Substitutions in a minibinder against a LytTr domain protein

The target was a LytTr DNA-binding domain-containing protein from Spirosomataceae.

Target sequence: MTRTKYPESKEILCLQADVNYTIFHLIGGRKMISSSTLKRYVESPNFKSFLQINRGTLVNPNYIRKVISIGNQKHIILNNGQEVLVSRRRLTVLDNLKN

Starting binder sequence: QPRYVPFSIRVGGKEKSFLIELDDDGNPLPAKPSKNYWIKASLSKDGEYIDVELRVRDDPNEPEWVTGTFRVPASAAVQ

Folding the sequences together gives this model.
Amino acid sequence: MTRTKYPESKEILCLQADVNYTIFHLIGGRKMISSSTLKRYVESPNFKSFLQINRGTLVNPNYIRKVISIGNQKHIILNNGQEVLVSRRRLTVLDNLKN
Amino acid sequence: QPRYVPFSIRVGGKEKSFLIELDDDGNPLPAKPSKNYWIKASLSKDGEYIDVELRVRDDPNEPEWVTGTFRVPASAAVQ
């Protein structure tokens, strides 16, 4: 067992739900598994700058590399190459990314 | 804001990192197992440690789980 620390916001590309666990996808290809549900982070002031693009995914907009359209769906590509579907009812969360 | 106890383990040359949420009394909250993660944790009777039983794997199709039992100092908790 080794010590680690709670990741800083700048280290986090996205948070992803796994049942009641939340998976932190960090820079450098690292993961951290939290015993808290994603809802805990969605409601946290520390993550208010993150965008919930579907029910199970909360994304740091600083790490969105691009948004692509595949048929009638939009996907976010993160800087680490992860591709994440944007749910239809959440498409408006992308409106502030045009700049 | 919730408090968390962070810790890492090294398995097969790879580091796996975790956060355990604590309630206001310092007790770990229960979490249901998923296909890849099962973390059971409790505050020790003297309050100085979080006792952790861990089962994890990278892929639900992997036949082998990594298992272990550890103590993490409760003083490692952060907000």

All structures and binding effects described here came from computation, and none was measured.

The model suggested that methionine in place of binder Leu19, with glutamate in place of Asp58, left affinity higher than in the starting design. Like the leucine, Met19 in the second strand lay against target Tyr6, Phe24, Met32 and Ser34 and formed backbone hydrogen bonds with Ile33 and Ser35. Binder loop position 58 had no stable contact before or after, so the contacts did not explain the gain. Both substitutions entered the baseline, the best design so far.

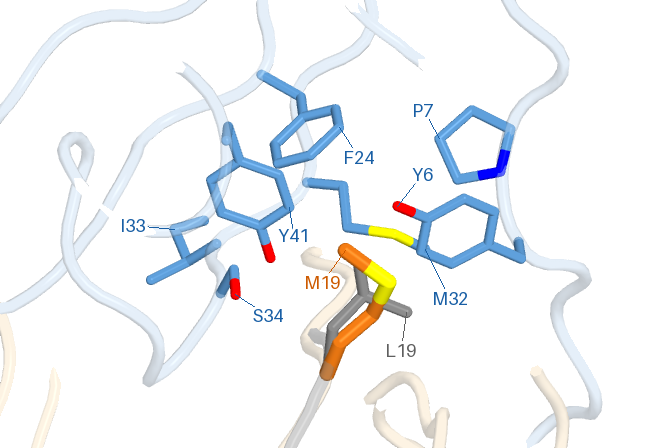
Methionine in place of Leu19 near target Tyr6, Phe24 and Met32, with the old side chain gray, the new one orange and target residues blue. Throughout, dashed lines are the polar contacts of just the one model drawn; the text goes by what most predictions agree on, which may be fewer bonds.

Leucine in place of binder Phe18 was predicted to be strongly unfavorable for binding. This second-strand phenylalanine had rested against target Ile33, whereas leucine made no lasting contact. The smaller side chain probably lacked the reach and flat surface of the ring. Phe18 was retained.

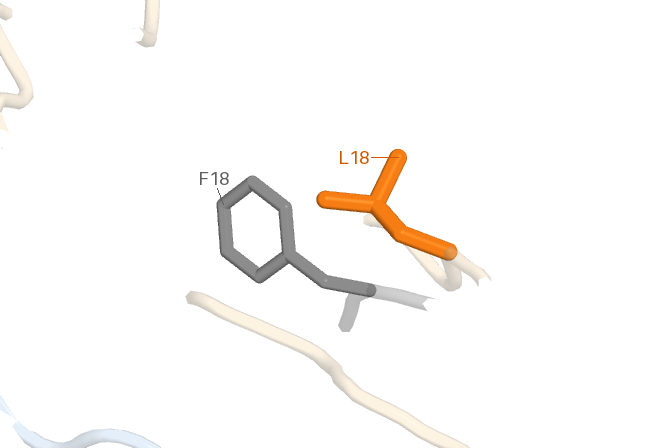
Leucine in place of Phe18, with the old binder superimposed on the new pose and no target residue near enough to draw.

Per the model, binding with valine in place of binder Met19 and phenylalanine in place of Tyr37 moved downward from the baseline. Val19 preserved the backbone pairing but no longer reached target Phe24. In the third strand, Phe37 still met target Tyr21, Ile23 and Ile33, and added Asp18. Among other shifts, binder Tyr4 lost its hydrogen bonds to target Ser36 and Tyr41. Valine may have been too short for its hydrophobic patch, although its effect was not isolated. Neither substitution was kept.

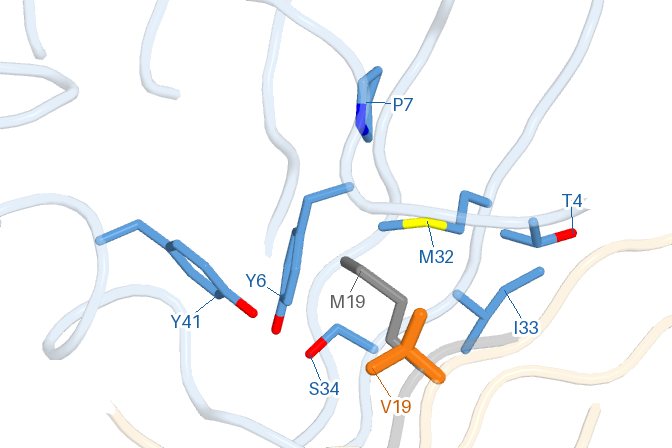
Valine in place of Met19, with target Tyr6, Met32 and Ser34.

The next design modeled tyrosine in place of binder Phe7, which appeared to impair binding severely and was discarded. Either ring at this first-strand position touched target Met1, and binder Ala76 gained a contact with target Arg3. The added hydroxyl may have been poorly accommodated, but the contacts showed no clear cause.

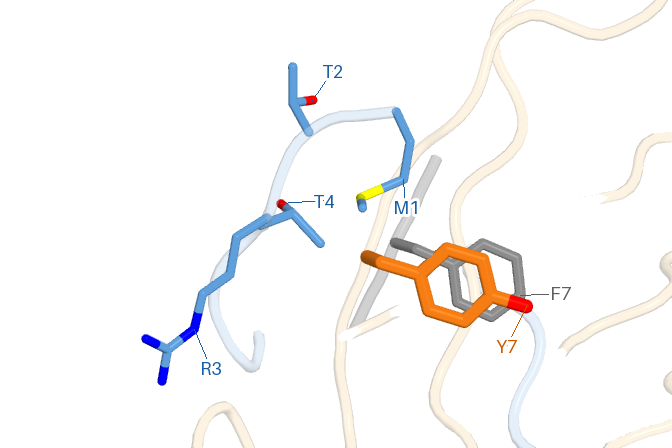
Tyrosine in place of Phe7, beside target Met1 through Thr4.

With threonine in place of Ser8 and leucine in place of Glu21, the binder was predicted to hold the target far less firmly. Ser8, in the first strand, had paired with the backbone of target Thr2. Glu21, in the second, had hydrogen-bonded to target Ser35 and Ser36 and formed a salt bridge with Arg40. The new design could not be placed reliably and was dropped. Leucine plausibly suited that polar site poorly, though threonine may have contributed.

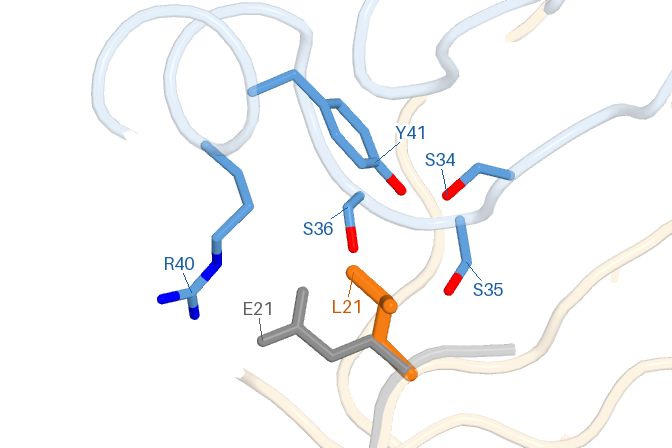
Leucine in place of Glu21, superimposed on the baseline pose near target Ser35, Ser36 and Arg40.

Methionine in place of binder Glu21, considered alone, greatly worsened predicted binding. Again no dependable bound arrangement emerged. Methionine has a length similar to glutamate but neither its charge nor its hydrogen-bonding capacity, which suggested that the site beside target Ser36 and Arg40 needed a polar partner. Glu21 stayed.

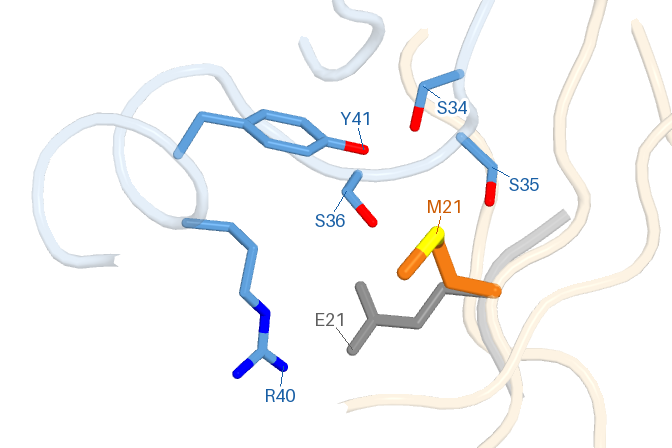
Methionine in place of Glu21, overlaid on the baseline pose with target Ser35, Ser36 and Arg40.

The model suggested that asparagine in place of binder Trp38 left affinity about where it was. Both residues at this third-strand position only grazed target Tyr21, so the large ring probably added little to the interface. Binder Ser8 gained a hydrogen bond to target Thr4, while binder Tyr4 and Ser34 lost packing against target Tyr41 and Tyr21, respectively. The baseline was unchanged.

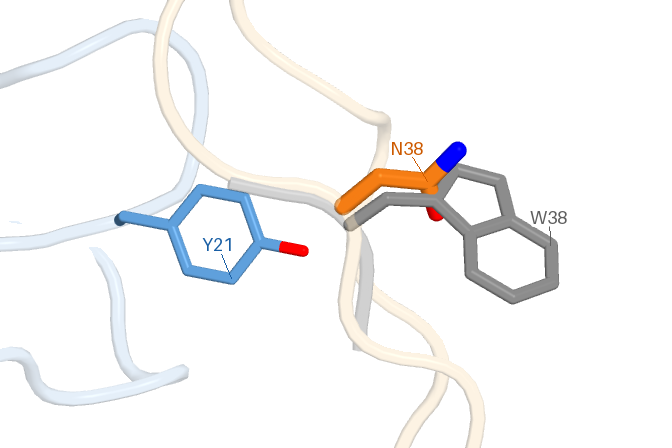
Asparagine in place of Trp38, with target Tyr21.

Asparagine in place of binder Glu21, with alanine in place of Val72, had essentially no computed effect on binding. Asn21 gave up the salt bridge but hydrogen-bonded to target Ser34, Ser35 and Ser36. In the fifth strand, Ala72 lost contact with target Met1, and binder Tyr4 also lost its hydrogen bonds to the target. Set against the methionine result, this implied that polarity mattered more than charge at position 21. The pair was not carried forward.

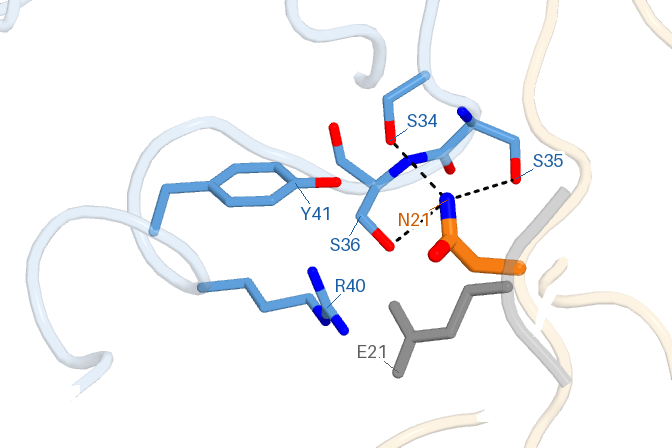
Asparagine in place of Glu21, beside target Ser34, Ser35, Ser36 and Arg40.

Per the model, tyrosine in place of binder Met19 moved binding sharply downward. Methionine had fitted among target Tyr6, Phe24 and Met32, whereas the tyrosine design had no trustworthy placement. A rigid, bulky ring may have crowded this patch and disturbed the adjoining backbone pairing. The substitution was set aside.

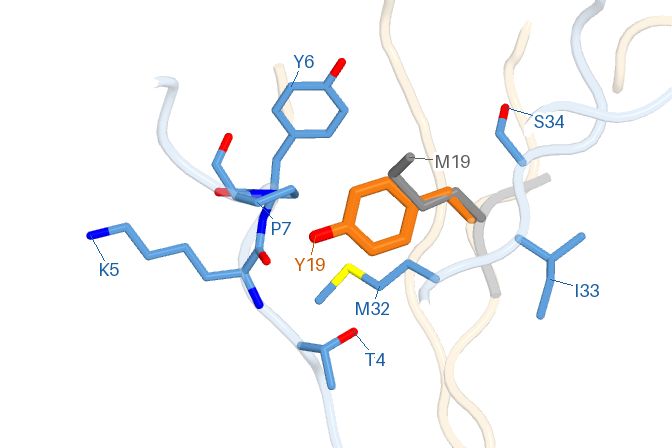
Tyrosine in place of Met19, with target Tyr6, Met32 and Ile33.

Modeled next were tryptophan in place of binder Glu21 and phenylalanine in place of Ile39, which together appeared to impair binding greatly. Ile39, in the third strand, had engaged target Tyr21 through packing and a backbone hydrogen bond. The new complex was too uncertain for contacts to be assigned. The loss was consistent with the other hydrophobic replacements of Glu21, so little could be inferred about Phe39. The baseline stood.

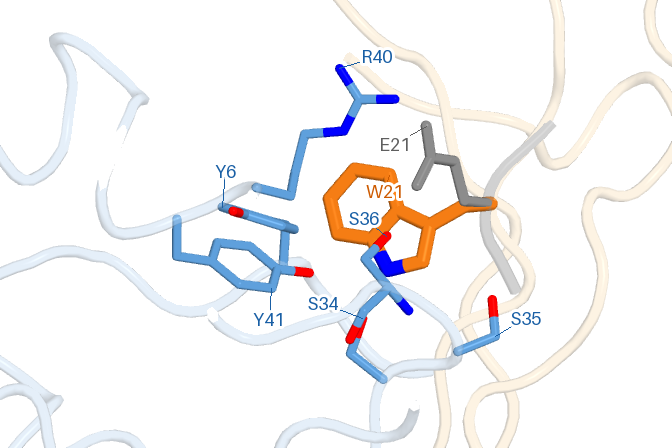
Tryptophan in place of Glu21, superimposed on the baseline pose near target Ser36, Arg40 and Tyr41.

With lysine in place of Glu15 and aspartate in place of Val78, the binder was expected to hold the target about as firmly as before. Glu15 in the second strand had only brushed target Thr2 and Thr4, as loop residue Val78 had target Tyr6. Neither replacement made a persistent contact, and the charge changes were probably too peripheral to matter. They were not adopted.

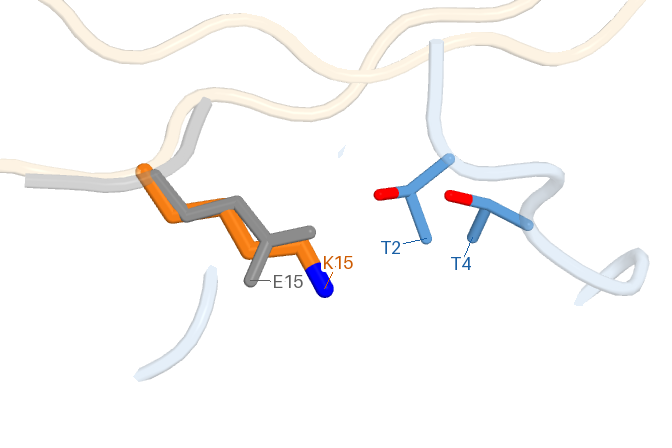
Lysine in place of Glu15, with target Thr2 and Thr4.

Tyrosines in place of binder Phe7 and Phe18, considered together, worsened predicted binding and were not kept. The rings maintained their respective contacts with target Met1 and Ile33, and binder Ile9 also reached that methionine. Unlike leucine, tyrosine at position 18 thus preserved the packing. The loss was smaller than with Tyr7 alone, for reasons the contacts did not settle.

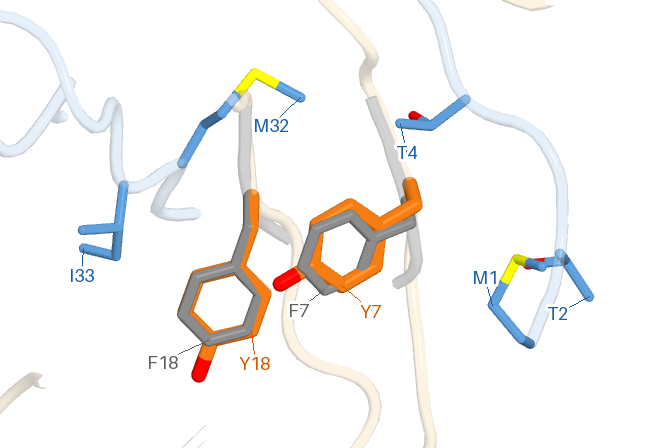
Tyrosines in place of Phe7 and Phe18, with target Met1, Met32 and Ile33.

The model suggested that threonine in place of binder Ser17 left affinity lower than before. This second-strand residue still touched target Met32 and paired with the backbone of Ile33, but the binder shifted. Its Tyr4 exchanged hydrogen bonds to target Ser36 and Tyr41 for bonds to the backbone of Lys5 and Tyr6. The extra methyl group may have forced a less favorable seating. Ser17 was retained.

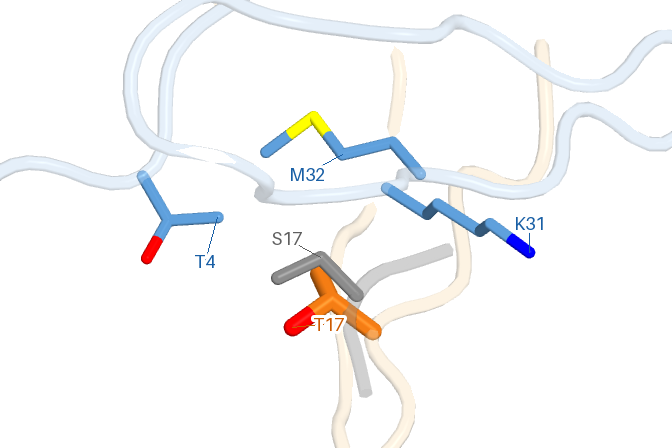
Threonine in place of Ser17, near target Thr4, Lys31 and Met32.

Glutamate in place of binder Lys32 was computed to be favorable for binding. The lysine, in a loop, had made only glancing contact with target Asn20 and Tyr21, whereas Glu32 formed a backbone hydrogen bond to that tyrosine. As no salt bridge appeared, the charge reversal may have acted indirectly by settling the loop against the target. This design became the baseline.

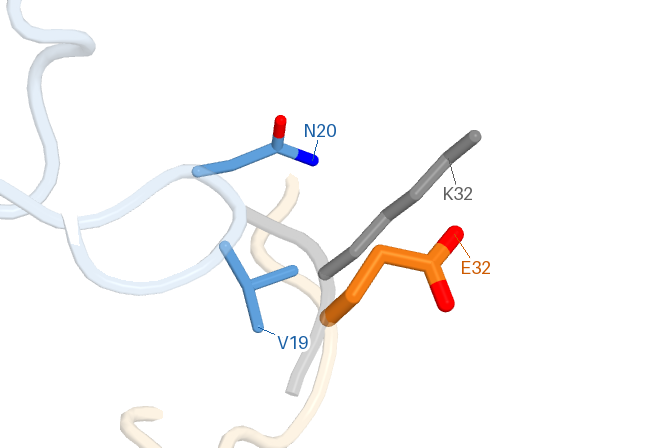
Glutamate in place of Lys32, beside target Val19 and Asn20.

Per the model, binding moved upward with leucine in place of binder Met19 and isoleucine in place of Phe70. The restored leucine had the same partners as methionine. Ile70, in the fifth strand, gave up the contact with target Met1, while binder Pro6 gained one with target Lys5. The binder's first strand may have seated better, but neither substitution could be credited alone. Both were carried forward.

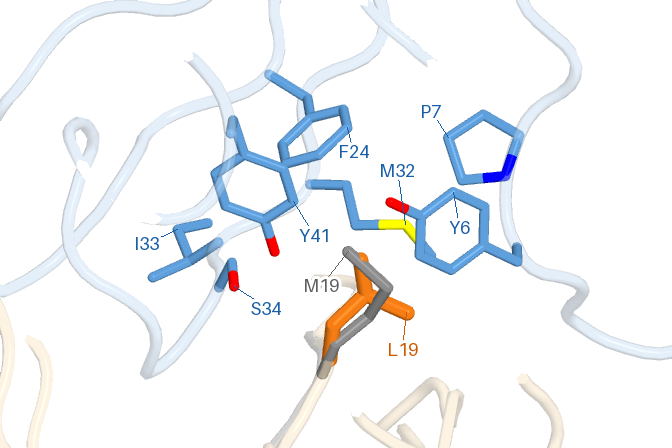
Leucine in place of Met19, among target Tyr6, Phe24 and Met32.

Modeled in this case were glutamate in place of binder Leu19 and proline in place of Glu32, which appeared to impair binding severely. No reliable complex was obtained. Glutamate would have brought a charge into the hydrophobic patch around target Phe24 and Met32, and proline could have distorted the loop that bonded to target Tyr21. Either might have accounted for the loss, and neither was kept.

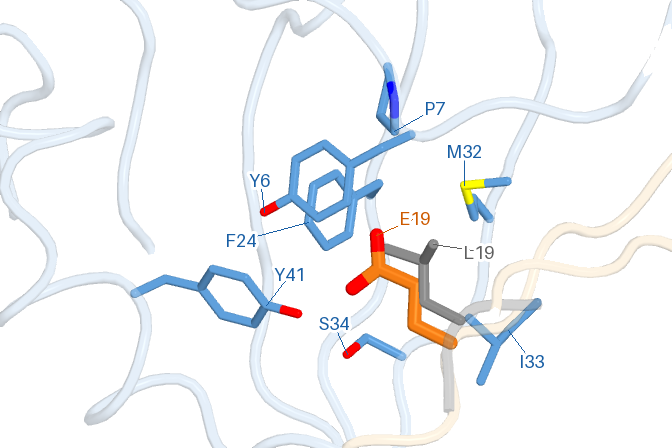
Glutamate in place of Leu19, overlaid on the baseline pose with target Tyr6, Phe24 and Met32.

The best design overall carried glutamate in place of Lys32, glutamate in place of Asp58 and isoleucine in place of Phe70, with position 19 back at leucine. It was predicted to bind far better than the starting design. Its interface was modeled with confidence and included a salt bridge from binder Glu58 to target Lys31, not seen when that substitution first entered.

Final binder sequence: QPRYVPFSIRVGGKEKSFLIELDDDGNPLPAEPSKNYWIKASLSKDGEYIDVELRVREDPNEPEWVTGTIRVPASAAVQ

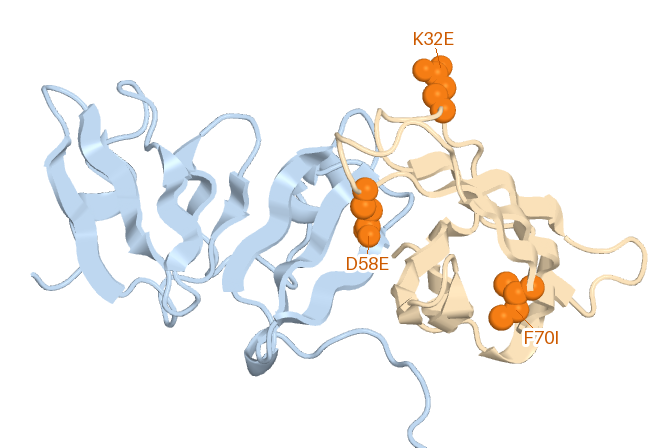
The whole final complex, with the target pale blue, the binder pale orange and side chains that differ from the start as orange spheres.

Overall, the predictions favored a binder strand paired through positions 17 and 19 with the backbone of target Ile33 and Ser35. Along that strand, they preferred a small serine at 17, an aromatic ring at 18 against target Ile33, and leucine or methionine at 19 against target Tyr6, Phe24 and Met32. Position 21 called for a polar side chain, glutamate or asparagine, able to bond with the target serines.

On one flank, the favored design set binder Tyr4 against target Tyr6, Ser36 and Tyr41. On the other, binder Ala31, Glu32, Ser34, Tyr37 and Ile39 surrounded target Tyr21. Binder positions 15, 38, 72 and 78 appeared tolerant of the changes tried. The predictions argued against tyrosine at 7, threonine at 17, leucine at 18, a bulky ring at 19 and hydrophobic residues at 21. Short or charged side chains at 19 also appeared best avoided, although that evidence came only from paired substitutions.